Reading the interface of a phosphatase minibinder

The starting design is a helical minibinder of 79 residues that rests against a loop-rich patch of a protein tyrosine phosphatase from Betaproteobacteria. All structures and outcomes here come from a structural model, so they are plausible predictions that no experiment has checked.

Target sequence: MKPYNILFLCTHNSSRSILGEALASTHKSGRFVGYSAGSTPGNAINPIAQALALEMGYAKEKMFSKSWDLFAKSDAPQMDFIITVCDSAASEACPVWIGHPATARWGFPDPSKVEGSDDEKRKAFVNVMNGLQQKLDAFAALPLENLDQPSIENELRKLAS

Starting binder sequence: SSSEYRSKRAHLEENGPAGVAYLAEYMGLMPDKAEEIVRALDDLFSDDELAAALRRRFSPEEAERRLERIKRLKRRLRQ

Predicted complex (target, then binder):
């Protein structure tokens, strides 16, 4: 009955990975605790990503950029799943993860690069949020406690498409 | 100067005291970032405000330990 720890990675940890963290942590199944980090953290949280996460009920004070090196440390929470949500080659330079988590790439276009009206910008973020939600819903529906780690990883990677 | 200071200052400006405990926890696990985070804490909060924020989320003993670490780093930064 212990929830699974799921880590979302993106370069800056300011937009897509924040949405992943919030969606997993507020998921109706209660199956996940979401985390996020970046390879080059340091940017402020994108205001649209923050607003969407607040609408999910996620706490604002939990939303800050973190170095992915945090999650390679032995006294940090150990991750069961690690999802890269941007298309960067972050997996080639990532830390060696403790506990051999199942990994996948669920790539999404960077919504922060969309120009236009406030509504057009928000819609780009909502599209990413809906895509992440659909994948999390499908993953949460699997009998994870009955699958071995290679099978879980295979299922996680199937959701990329 | 550094993006770590600017990012964490922005977080603290947005969240006020509610952001303090999460950053104290993060800097405990990431010592190479601690000085920039403490600079942001020092710029925005008094020691009494930091103490109050830490006591809301940590045991009295843990809150005091974290406060004392912040105070030591503040003294080093001012030298």
């Amino acid at each position: 009955m212990k929830p699974y720890n799921i880590l979302f990675l993106c370069t800056h940890n300011s937009s897509r990975s924040i949405l992943g963290e919030a969606l997993a942590s507020t998921h109706k199944s209660g199956r996940f605790v979401g985390y996020s980090a970046g390879s080059t953290p340091g940017n402020a949280i994108n205001p649209i990503a923050q607003a969407l996460a607040l609408e999910m009920g996620y706490a604002k004070e939990k939303m800050f950029s973190k170095s992915w090196d945090l999650f390679a440390k032995s006294d940090a929470p150990q991750m069961d799943f690690i999802i890269t949500v941007c298309d960067s080659a972050a997996s080639e330079a990532c830390p060696v993860w403790i506990g051999h988590p199942a990994t996948a790439r669920w790539g999404f276009p960077d919504p922060s690069k969309v120009e236009g009206s406030d509504d057009e910008k928000r819609k780009a973020f909502v599209n990413v949020m809906n895509g992440l939600q659909q994948k999390l819903d499908a993953f949460a529906a699997l009998p994870l406690e009955n699958l071995d780690q290679p099978s879980i990883e295979n299922e996680l990677r199937k959701l990329a498409s | 100067s550094s993006s770590e200071y600017r990012s964490k200052r922005a977080h603290l400006e947005e969240n006020g005291p509610a952001g303090v405990a999460y950053l104290a926890e993060y800097m405990g696990l990431m010592p190479d970032k601690a000085e920039e985070i403490v600079r942001a804490l020092d710029d925005l909060f008094s020691d009494d405000e930091l103490a109050a924020a830490l006591r809301r989320r940590f045991s009295p003993e843990e809150a005091e330990r974290r406060l004392e670490r912040i105070k030591r780093l503040k003294r080093r930064l001012r030298q």

Target residues are always labelled as such; all others belong to the binder. On helix 1, Ser7 and Lys8 hydrogen-bond to target Ser65, His11 and Asn15 bond to the backbone of target Glu61, and Glu14 forms a salt bridge with target Lys60. On helix 2, Tyr22, Leu23 and Tyr26 gather around target Phe64, while Leu29 and the loop residue Met30 meet target Leu70. This design is the current lead until a variant improves on it.

Problem: What happens with Tyr26→Phe in helix 2 and Asp32→Ala in helix 3?

Solution: The calculation strongly disfavors this variant and finds no reliable pose. Tyr26 lies against target Phe64, Lys66 and Leu70 and bonds to the backbone of target Ser67, whereas Asp32 has no lasting contact. Phenylalanine keeps the ring but lacks the hydroxyl, a loss that may go uncompensated here.

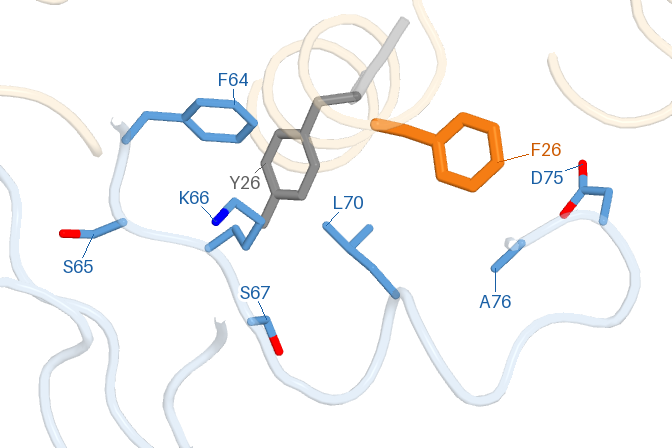
Tyr26→Phe near target Phe64, Lys66, Ser67 and Leu70, with the old side chain gray, the new one orange and target residues blue. Dashes in these pictures mark polar contacts in a single prediction; the text counts only contacts that most of the models share.

Problem: How does Tyr26→Phe fare alongside Met30→Ile, in the loop after helix 2?

Solution: A much weaker binder is expected. Met30 reaches target Asp69, Leu70 and Lys73 with a flexible side chain, while isoleucine is shorter and branched. The variant cannot be placed with confidence, so neither substitution can be singled out.

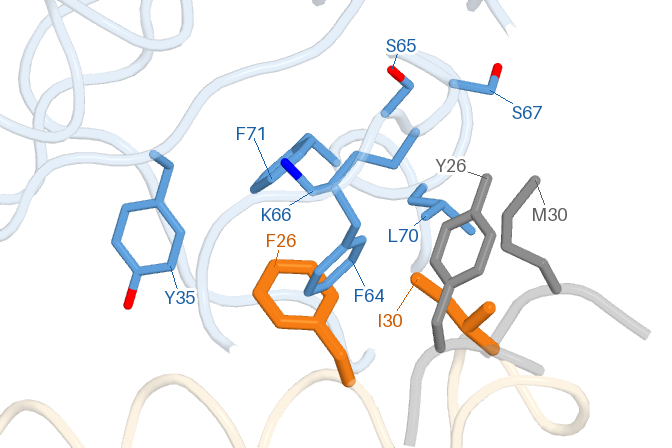
Tyr26→Phe and Met30→Ile beside target Phe64, Ser67, Leu70 and Phe71.

Problem: What if Met30→Ile comes with Lys33→Met in helix 3?

Solution: This pair is heavily disfavored, and its pose is uncertain. Lys33 only grazes target Ser67, so removing its charge sacrifices little direct contact. Reshaping the loop residue may be awkward in the starting arrangement, though the contacts do not establish that.

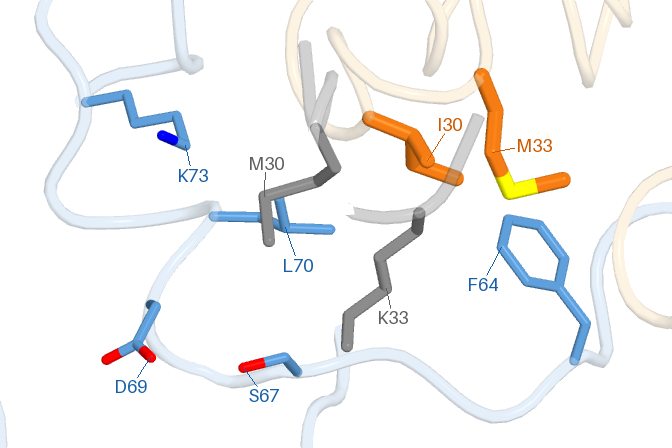
Met30→Ile and Lys33→Met near target Ser67, Asp69, Leu70 and Lys73.

Problem: What do Tyr22→His and Leu29→Phe, both in helix 2, do?

Solution: Predicted binding is far weaker, with no dependable pose. Tyr22 covers target Glu61, Lys62 and Phe64, and Leu29 touches target Leu70 and Asp75. The smaller, more polar histidine may cover less surface, or the bulkier phenylalanine may crowd its neighbours.

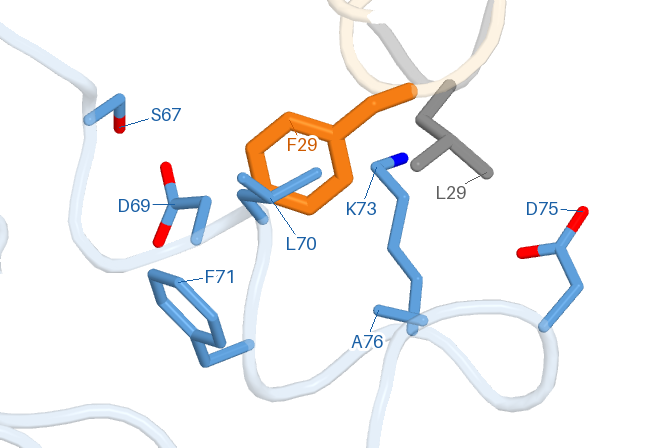
Leu29→Phe near target Leu70 and Asp75, with the variant laid onto the earlier design's pose.

Problem: How does Lys8→Ala in helix 1 combine with Tyr26→Phe?

Solution: The combination is strongly disfavored and leaves the binder's placement unresolved. Both original residues touch target Phe64, and they bond to the backbone of target Ser65 and Ser67, respectively. Giving up these polar anchors together may leave the starting pose poorly supported.

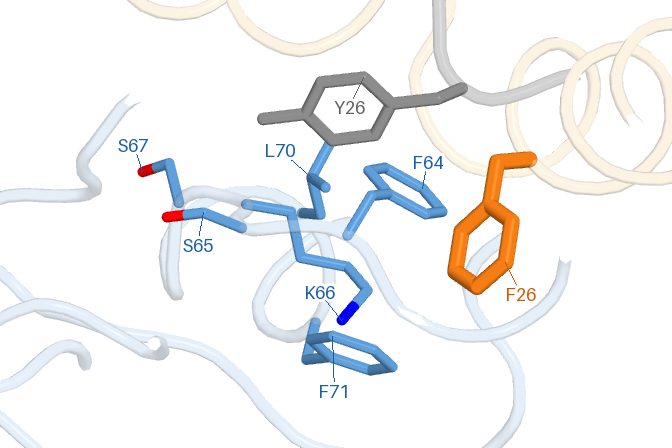
Tyr26→Phe among target Phe64, Ser65, Lys66 and Ser67.

Problem: What comes of making Tyr26→Phe, Asp32→Ala and Lys33→Met together?

Solution: The calculation favors this variant, and it becomes the current lead. The binder shifts. Phe26 stays against target Phe64 and Lys66 but gives up the bond to target Ser67 and the contact with target Leu70. Met33 now lies on target Phe64, Lys66 and Leu70, and Ala32 meets target Lys73.

Elsewhere, Glu4 and Ser7 gain bonds to the backbone of target Ser67 and Ser65, and Leu29 reaches target Tyr35. Ser7 leaves target Gly42, and His11 and Asn15 lose their bonds to target Met63 and Glu61, respectively. Only Lys33→Met separates this variant from the first, suggesting that methionine's nonpolar packing supports the new pose. Its partners matter, since it was disfavored alongside Met30→Ile.

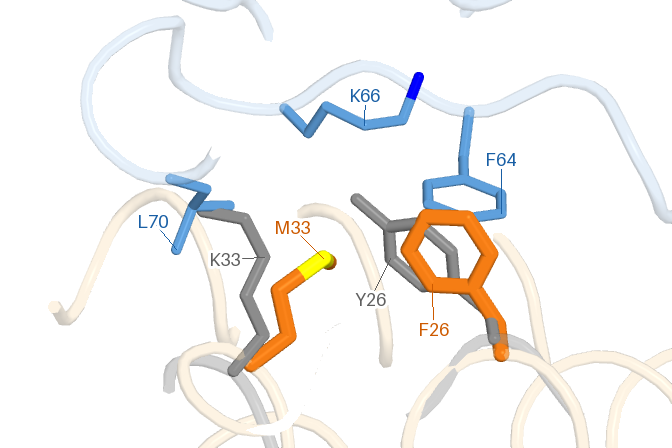
Tyr26→Phe and Lys33→Met with target Phe64, Lys66 and Leu70, the old binder laid onto the new pose.

Problem: How does the current lead respond to Ala18→Leu and Leu23→Ile in helix 2?

Solution: It is expected to become a much weaker binder, and no convincing pose emerges. Ala18 sits against target Glu61, and Leu23 against target Phe64. Leucine may bring too much nonpolar bulk near the glutamate, or isoleucine's different branching may fit the aromatic ring poorly.

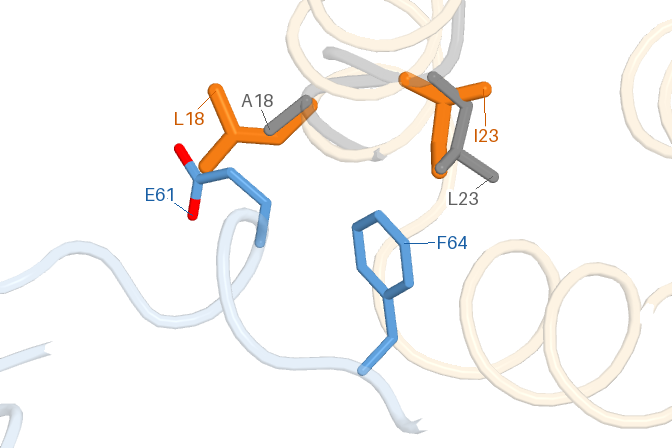
Ala18→Leu and Leu23→Ile beside target Glu61 and Phe64.

Problem: What is the effect of Glu14→Gln in helix 1 with Ala18→Asn?

Solution: The calculation is essentially indifferent, so the current lead stays. Neutral Gln14 trades the salt bridge with target Lys60 for a backbone hydrogen bond to the same residue. Asn18 rests on target Glu61 as alanine does. These polar replacements appear tolerable together.

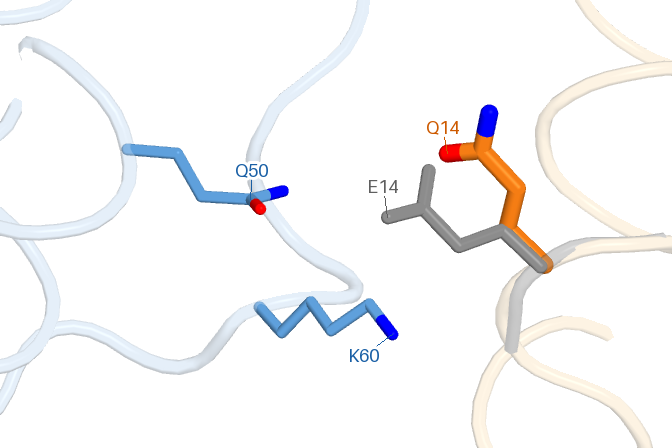
Glu14→Gln with target Gln50 and Lys60.

Problem: What follows from Ser7→Asp in helix 1 together with Met30→Ile?

Solution: The variant is sharply disfavored. Asp7 loses serine's bond to target Ser65 and only brushes target Gly42 and Asn43. Met30 in the current lead spans target Leu70, Phe71, Ala76 and Pro77, but Ile30 keeps only target Phe71. The pose moves, Glu4 and Lys8 lose their hydrogen bonds, and Leu29 leaves target Tyr35. Aspartate's side chain normally cannot donate a hydrogen bond as serine's does, which may unsettle helix 1.

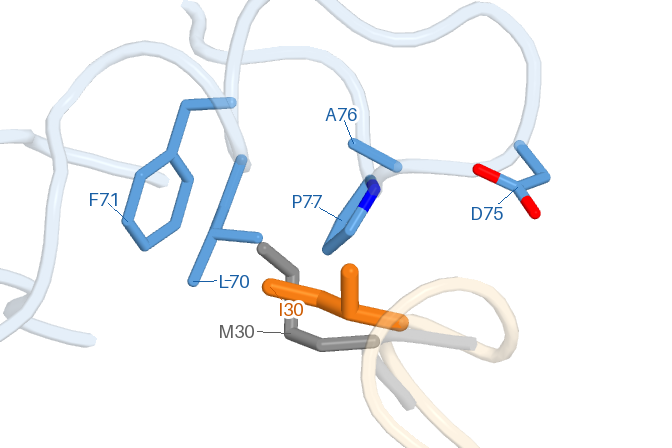
Met30→Ile near target Leu70, Phe71, Ala76 and Pro77.

Problem: How do His11→Phe in helix 1 and Arg57→Lys in helix 4 fare?

Solution: Much weaker binding is predicted, without a trustworthy pose. His11 touches target Glu61 and Phe64 and bonds to the former's backbone, which a phenylalanine ring cannot do. That seems the likelier cost, because Arg57 scarcely reaches target Glu61 and lysine retains its charge.

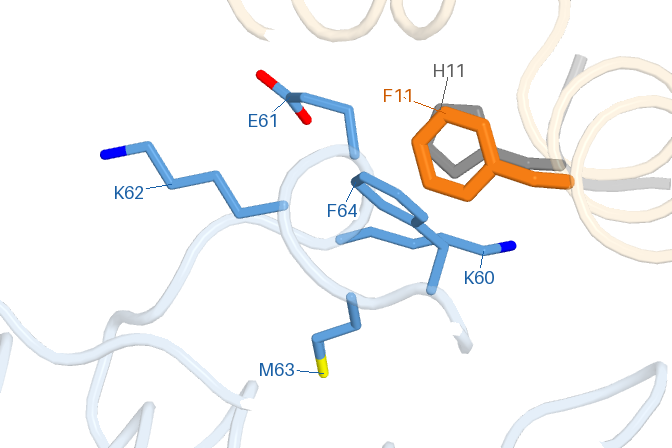
His11→Phe beside target Glu61, Met63 and Phe64.

Problem: What about Gly19→Asn in helix 2 with Ala32→Val?

Solution: The calculation strongly disfavors them and cannot settle on a pose. Gly19 lies just within reach of target Glu61, and Ala32 touches target Lys73. Both substitutions enlarge small residues, so crowding is possible; valine also suits a helix less well than alanine.

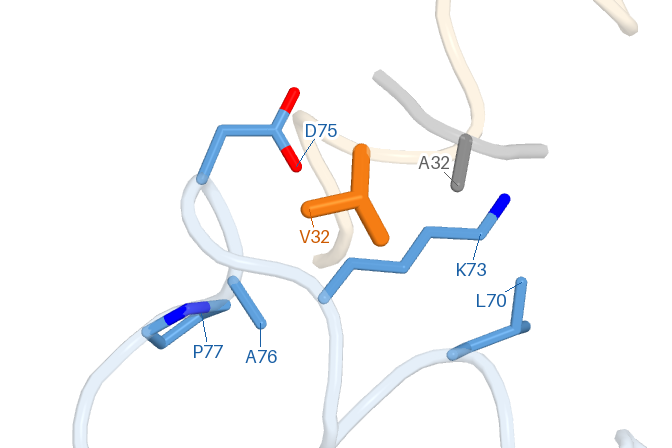
Ala32→Val near target Leu70, Lys73 and Asp75.

Problem: What results from Asn15→Leu in helix 1, Met33→Ile and Arg57→His?

Solution: This is expected to be a far weaker binder, of uncertain placement. Leucine removes a polar group beside target Glu61, and isoleucine may lack methionine's reach toward target Phe64, Lys66 and Leu70. Arg57 has little contact to lose, but the three effects cannot be separated.

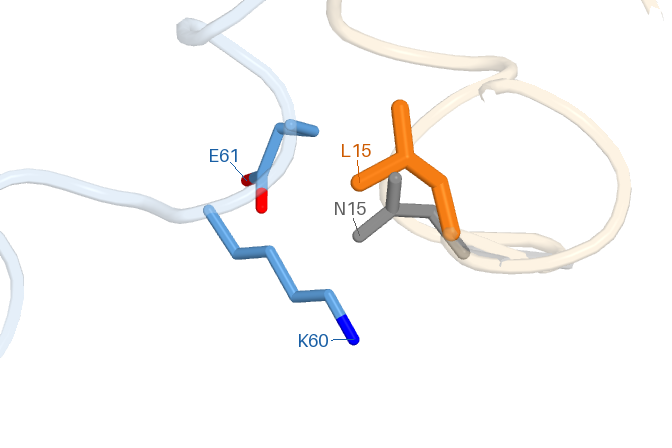
Asn15→Leu with target Lys60 and Glu61.

Problem: How does the design fare with Lys8→Gln and Met30→Tyr?

Solution: It is heavily disfavored, and the model offers no firm pose. Lys8 contacts target Phe64 and Ser65, while Met30 nestles among target Leu70, Phe71, Ala76 and Pro77. A rigid, hydroxyl-tipped ring may fit that nonpolar patch badly, although glutamine could contribute too.

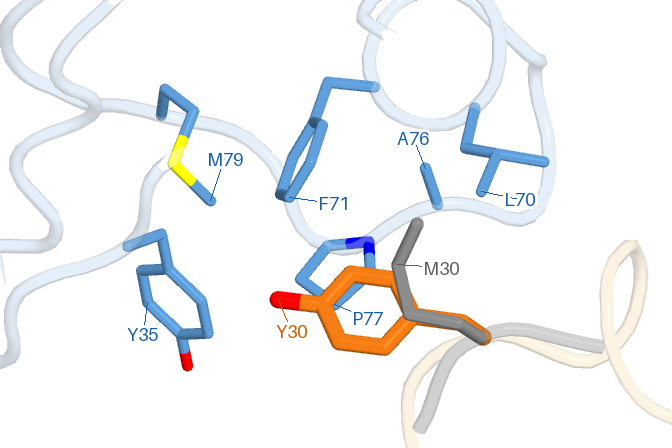
Met30→Tyr among target Tyr35, Leu70, Phe71 and Pro77.

Problem: What happens when Lys8→Ala accompanies Arg57→Lys?

Solution: A stronger binder is expected, and both substitutions enter the current lead. Ala8 gives up the contacts with target Phe64 and Ser65, Lys57 has no persistent target contact, and Glu4 loses its bond to target Ser67. These losses do not explain the gain. Alanine's preference for helices might help in this pose, though Lys8→Ala was disfavored with Tyr26→Phe in the starting design.

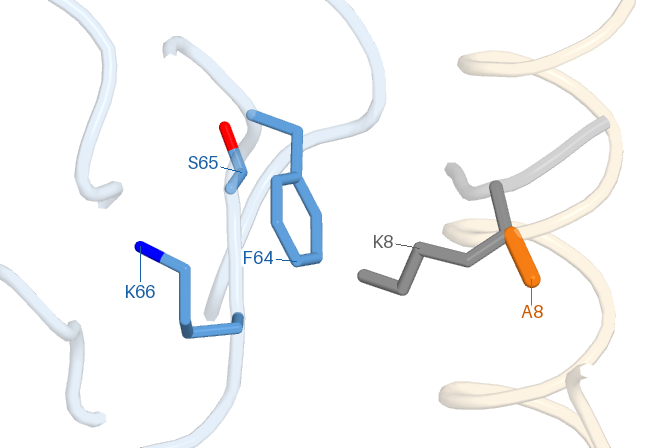
Lys8→Ala beside target Phe64, Ser65 and Lys66.

Problem: What do Asn15→Gln and, at the start of helix 3, Pro31→Val do?

Solution: The calculation disfavors them by a wide margin. The longer Gln15 touches target Lys60 as well as target Glu61, but Val31 retains little of proline's contact with target Asp75. Proline's constrained backbone may help shape the turn into helix 3.

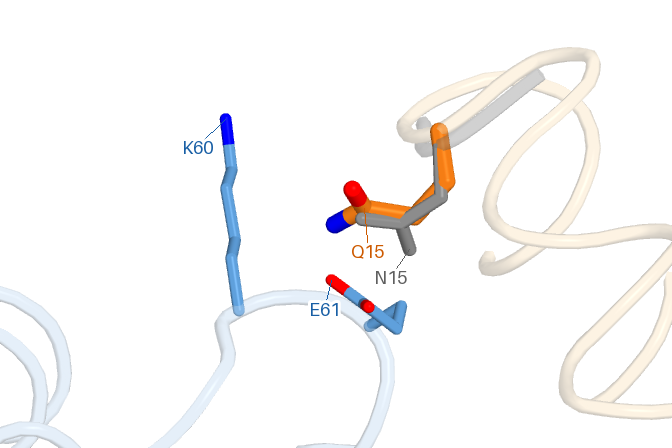
Asn15→Gln near target Lys60 and Glu61.

Problem: How does Ala8→Phe fare with Arg76→Glu in helix 5?

Solution: Expected binding is much weaker. Phe8 gains contact with target Phe64 while Met33 loses it, suggesting competition for the same ring. Position 76 has no steady target contact before or after, though reversing its charge could affect the binder itself.

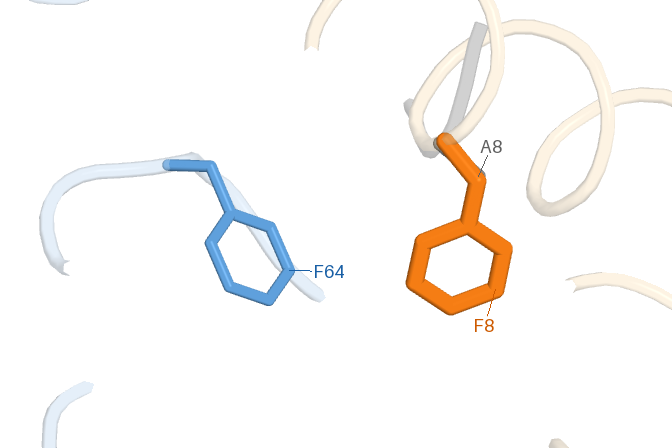
Ala8→Phe beside target Phe64.

Problem: What is the outcome of Asn15→Lys with Met33→Phe?

Solution: This variant is strongly disfavored. Phe33 touches target Phe64 and Leu70, as Met33 does in the current lead. Lys15 keeps target Glu61 and adds target Lys60, but Glu14 loses both its packing and its salt bridge with that lysine. The added positive charge may disturb the pairing.

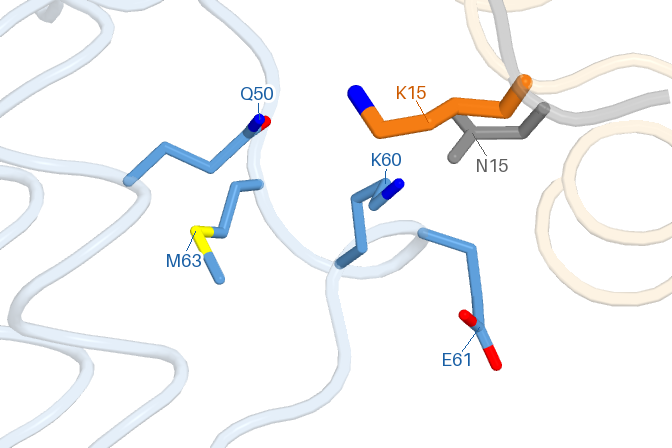
Asn15→Lys with target Gln50, Lys60 and Glu61.

Problem: What happens with Glu4→Asp in helix 1 and Met30→Ile?

Solution: The pair is favored by the calculation and joins the current lead. Where Glu4 merely skims target Leu70, the shorter Asp4 bonds to the backbone of target Ser67, and Ser7 gains a bond to the backbone of target Gly42. Ile30 keeps target Leu70, Phe71 and Pro77 while releasing target Ala76. Earlier variants with isoleucine here were disfavored, so it may suit this patch only with the shifted pose and a well-anchored helix 1.

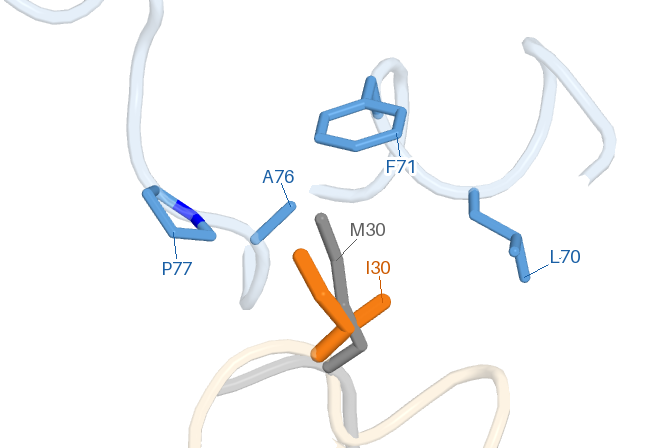
Met30→Ile among target Leu70, Phe71, Ala76 and Pro77.

Problem: How do Leu29→Glu and Pro31→Tyr, on either side of the loop, affect the design?

Solution: A far weaker binder is predicted, with no reliable placement. Leu29 lies against target Tyr35 and Pro77, and Pro31 against target Asp75. Glutamate would bring charge onto a largely nonpolar surface, and tyrosine replaces a compact, rigid residue with a bulky one. Either could be costly.

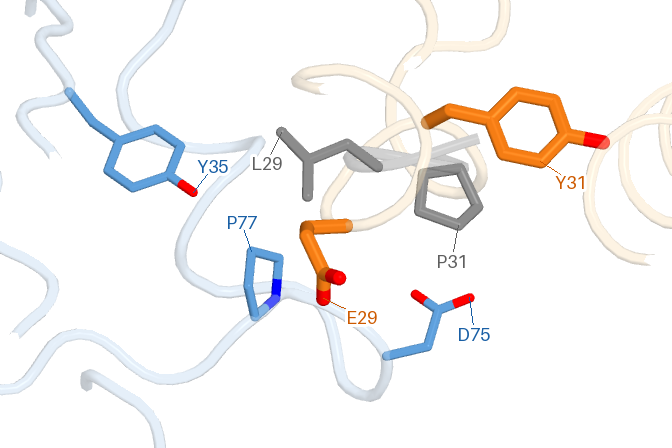
Leu29→Glu and Pro31→Tyr near target Tyr35, Asp75 and Pro77.

The best design overall carries Glu4→Asp, Lys8→Ala, Tyr26→Phe, Met30→Ile, Asp32→Ala, Lys33→Met and Arg57→Lys. It is expected to be a much stronger binder than the start, and its interface is modelled with confidence.

Final binder sequence: SSSDYRSARAHLEENGPAGVAYLAEFMGLIPAMAEEIVRALDDLFSDDELAAALRRKFSPEEAERRLERIKRLKRRLRQ

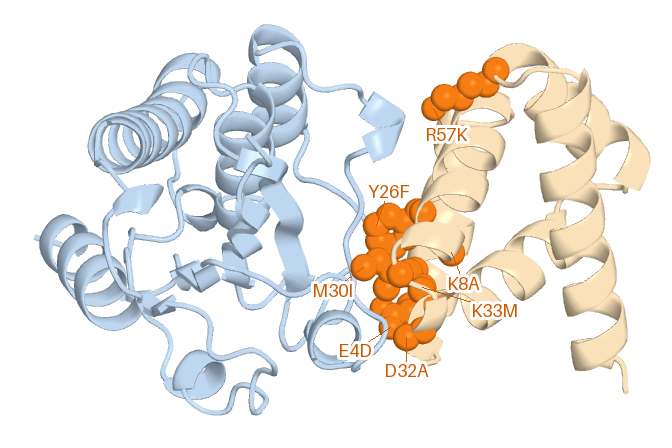
The whole final complex, with the target pale blue, the binder pale orange and side chains that differ from the start as orange spheres.

The predictions favor a binder that covers target Phe64 with rings and nonpolar side chains, here His11, Tyr22, Leu23, Phe26 and a flexible Met33. Next to these, aliphatic residues at positions 29 and 30 cover target Tyr35, Leu70, Phe71 and Pro77, while compact Pro31 and Ala32 meet target Asp75 and Lys73. Helix 1 supplies polar anchors: Asp4, Ser7 and His11 bond to the target's backbone, and Glu14 pairs with target Lys60, although glutamine is tolerated there alongside Asn18.

The disfavored variants all combine substitutions, so their warnings are tentative. They argue against bulky rings at positions 8 and 29 to 31, negative charge at 7 or 29, positive charge at 15, and a purely nonpolar ring at 11. Above all, the predictions favor compatible combinations, since the same substitution can fare very differently as its partners and the pose change.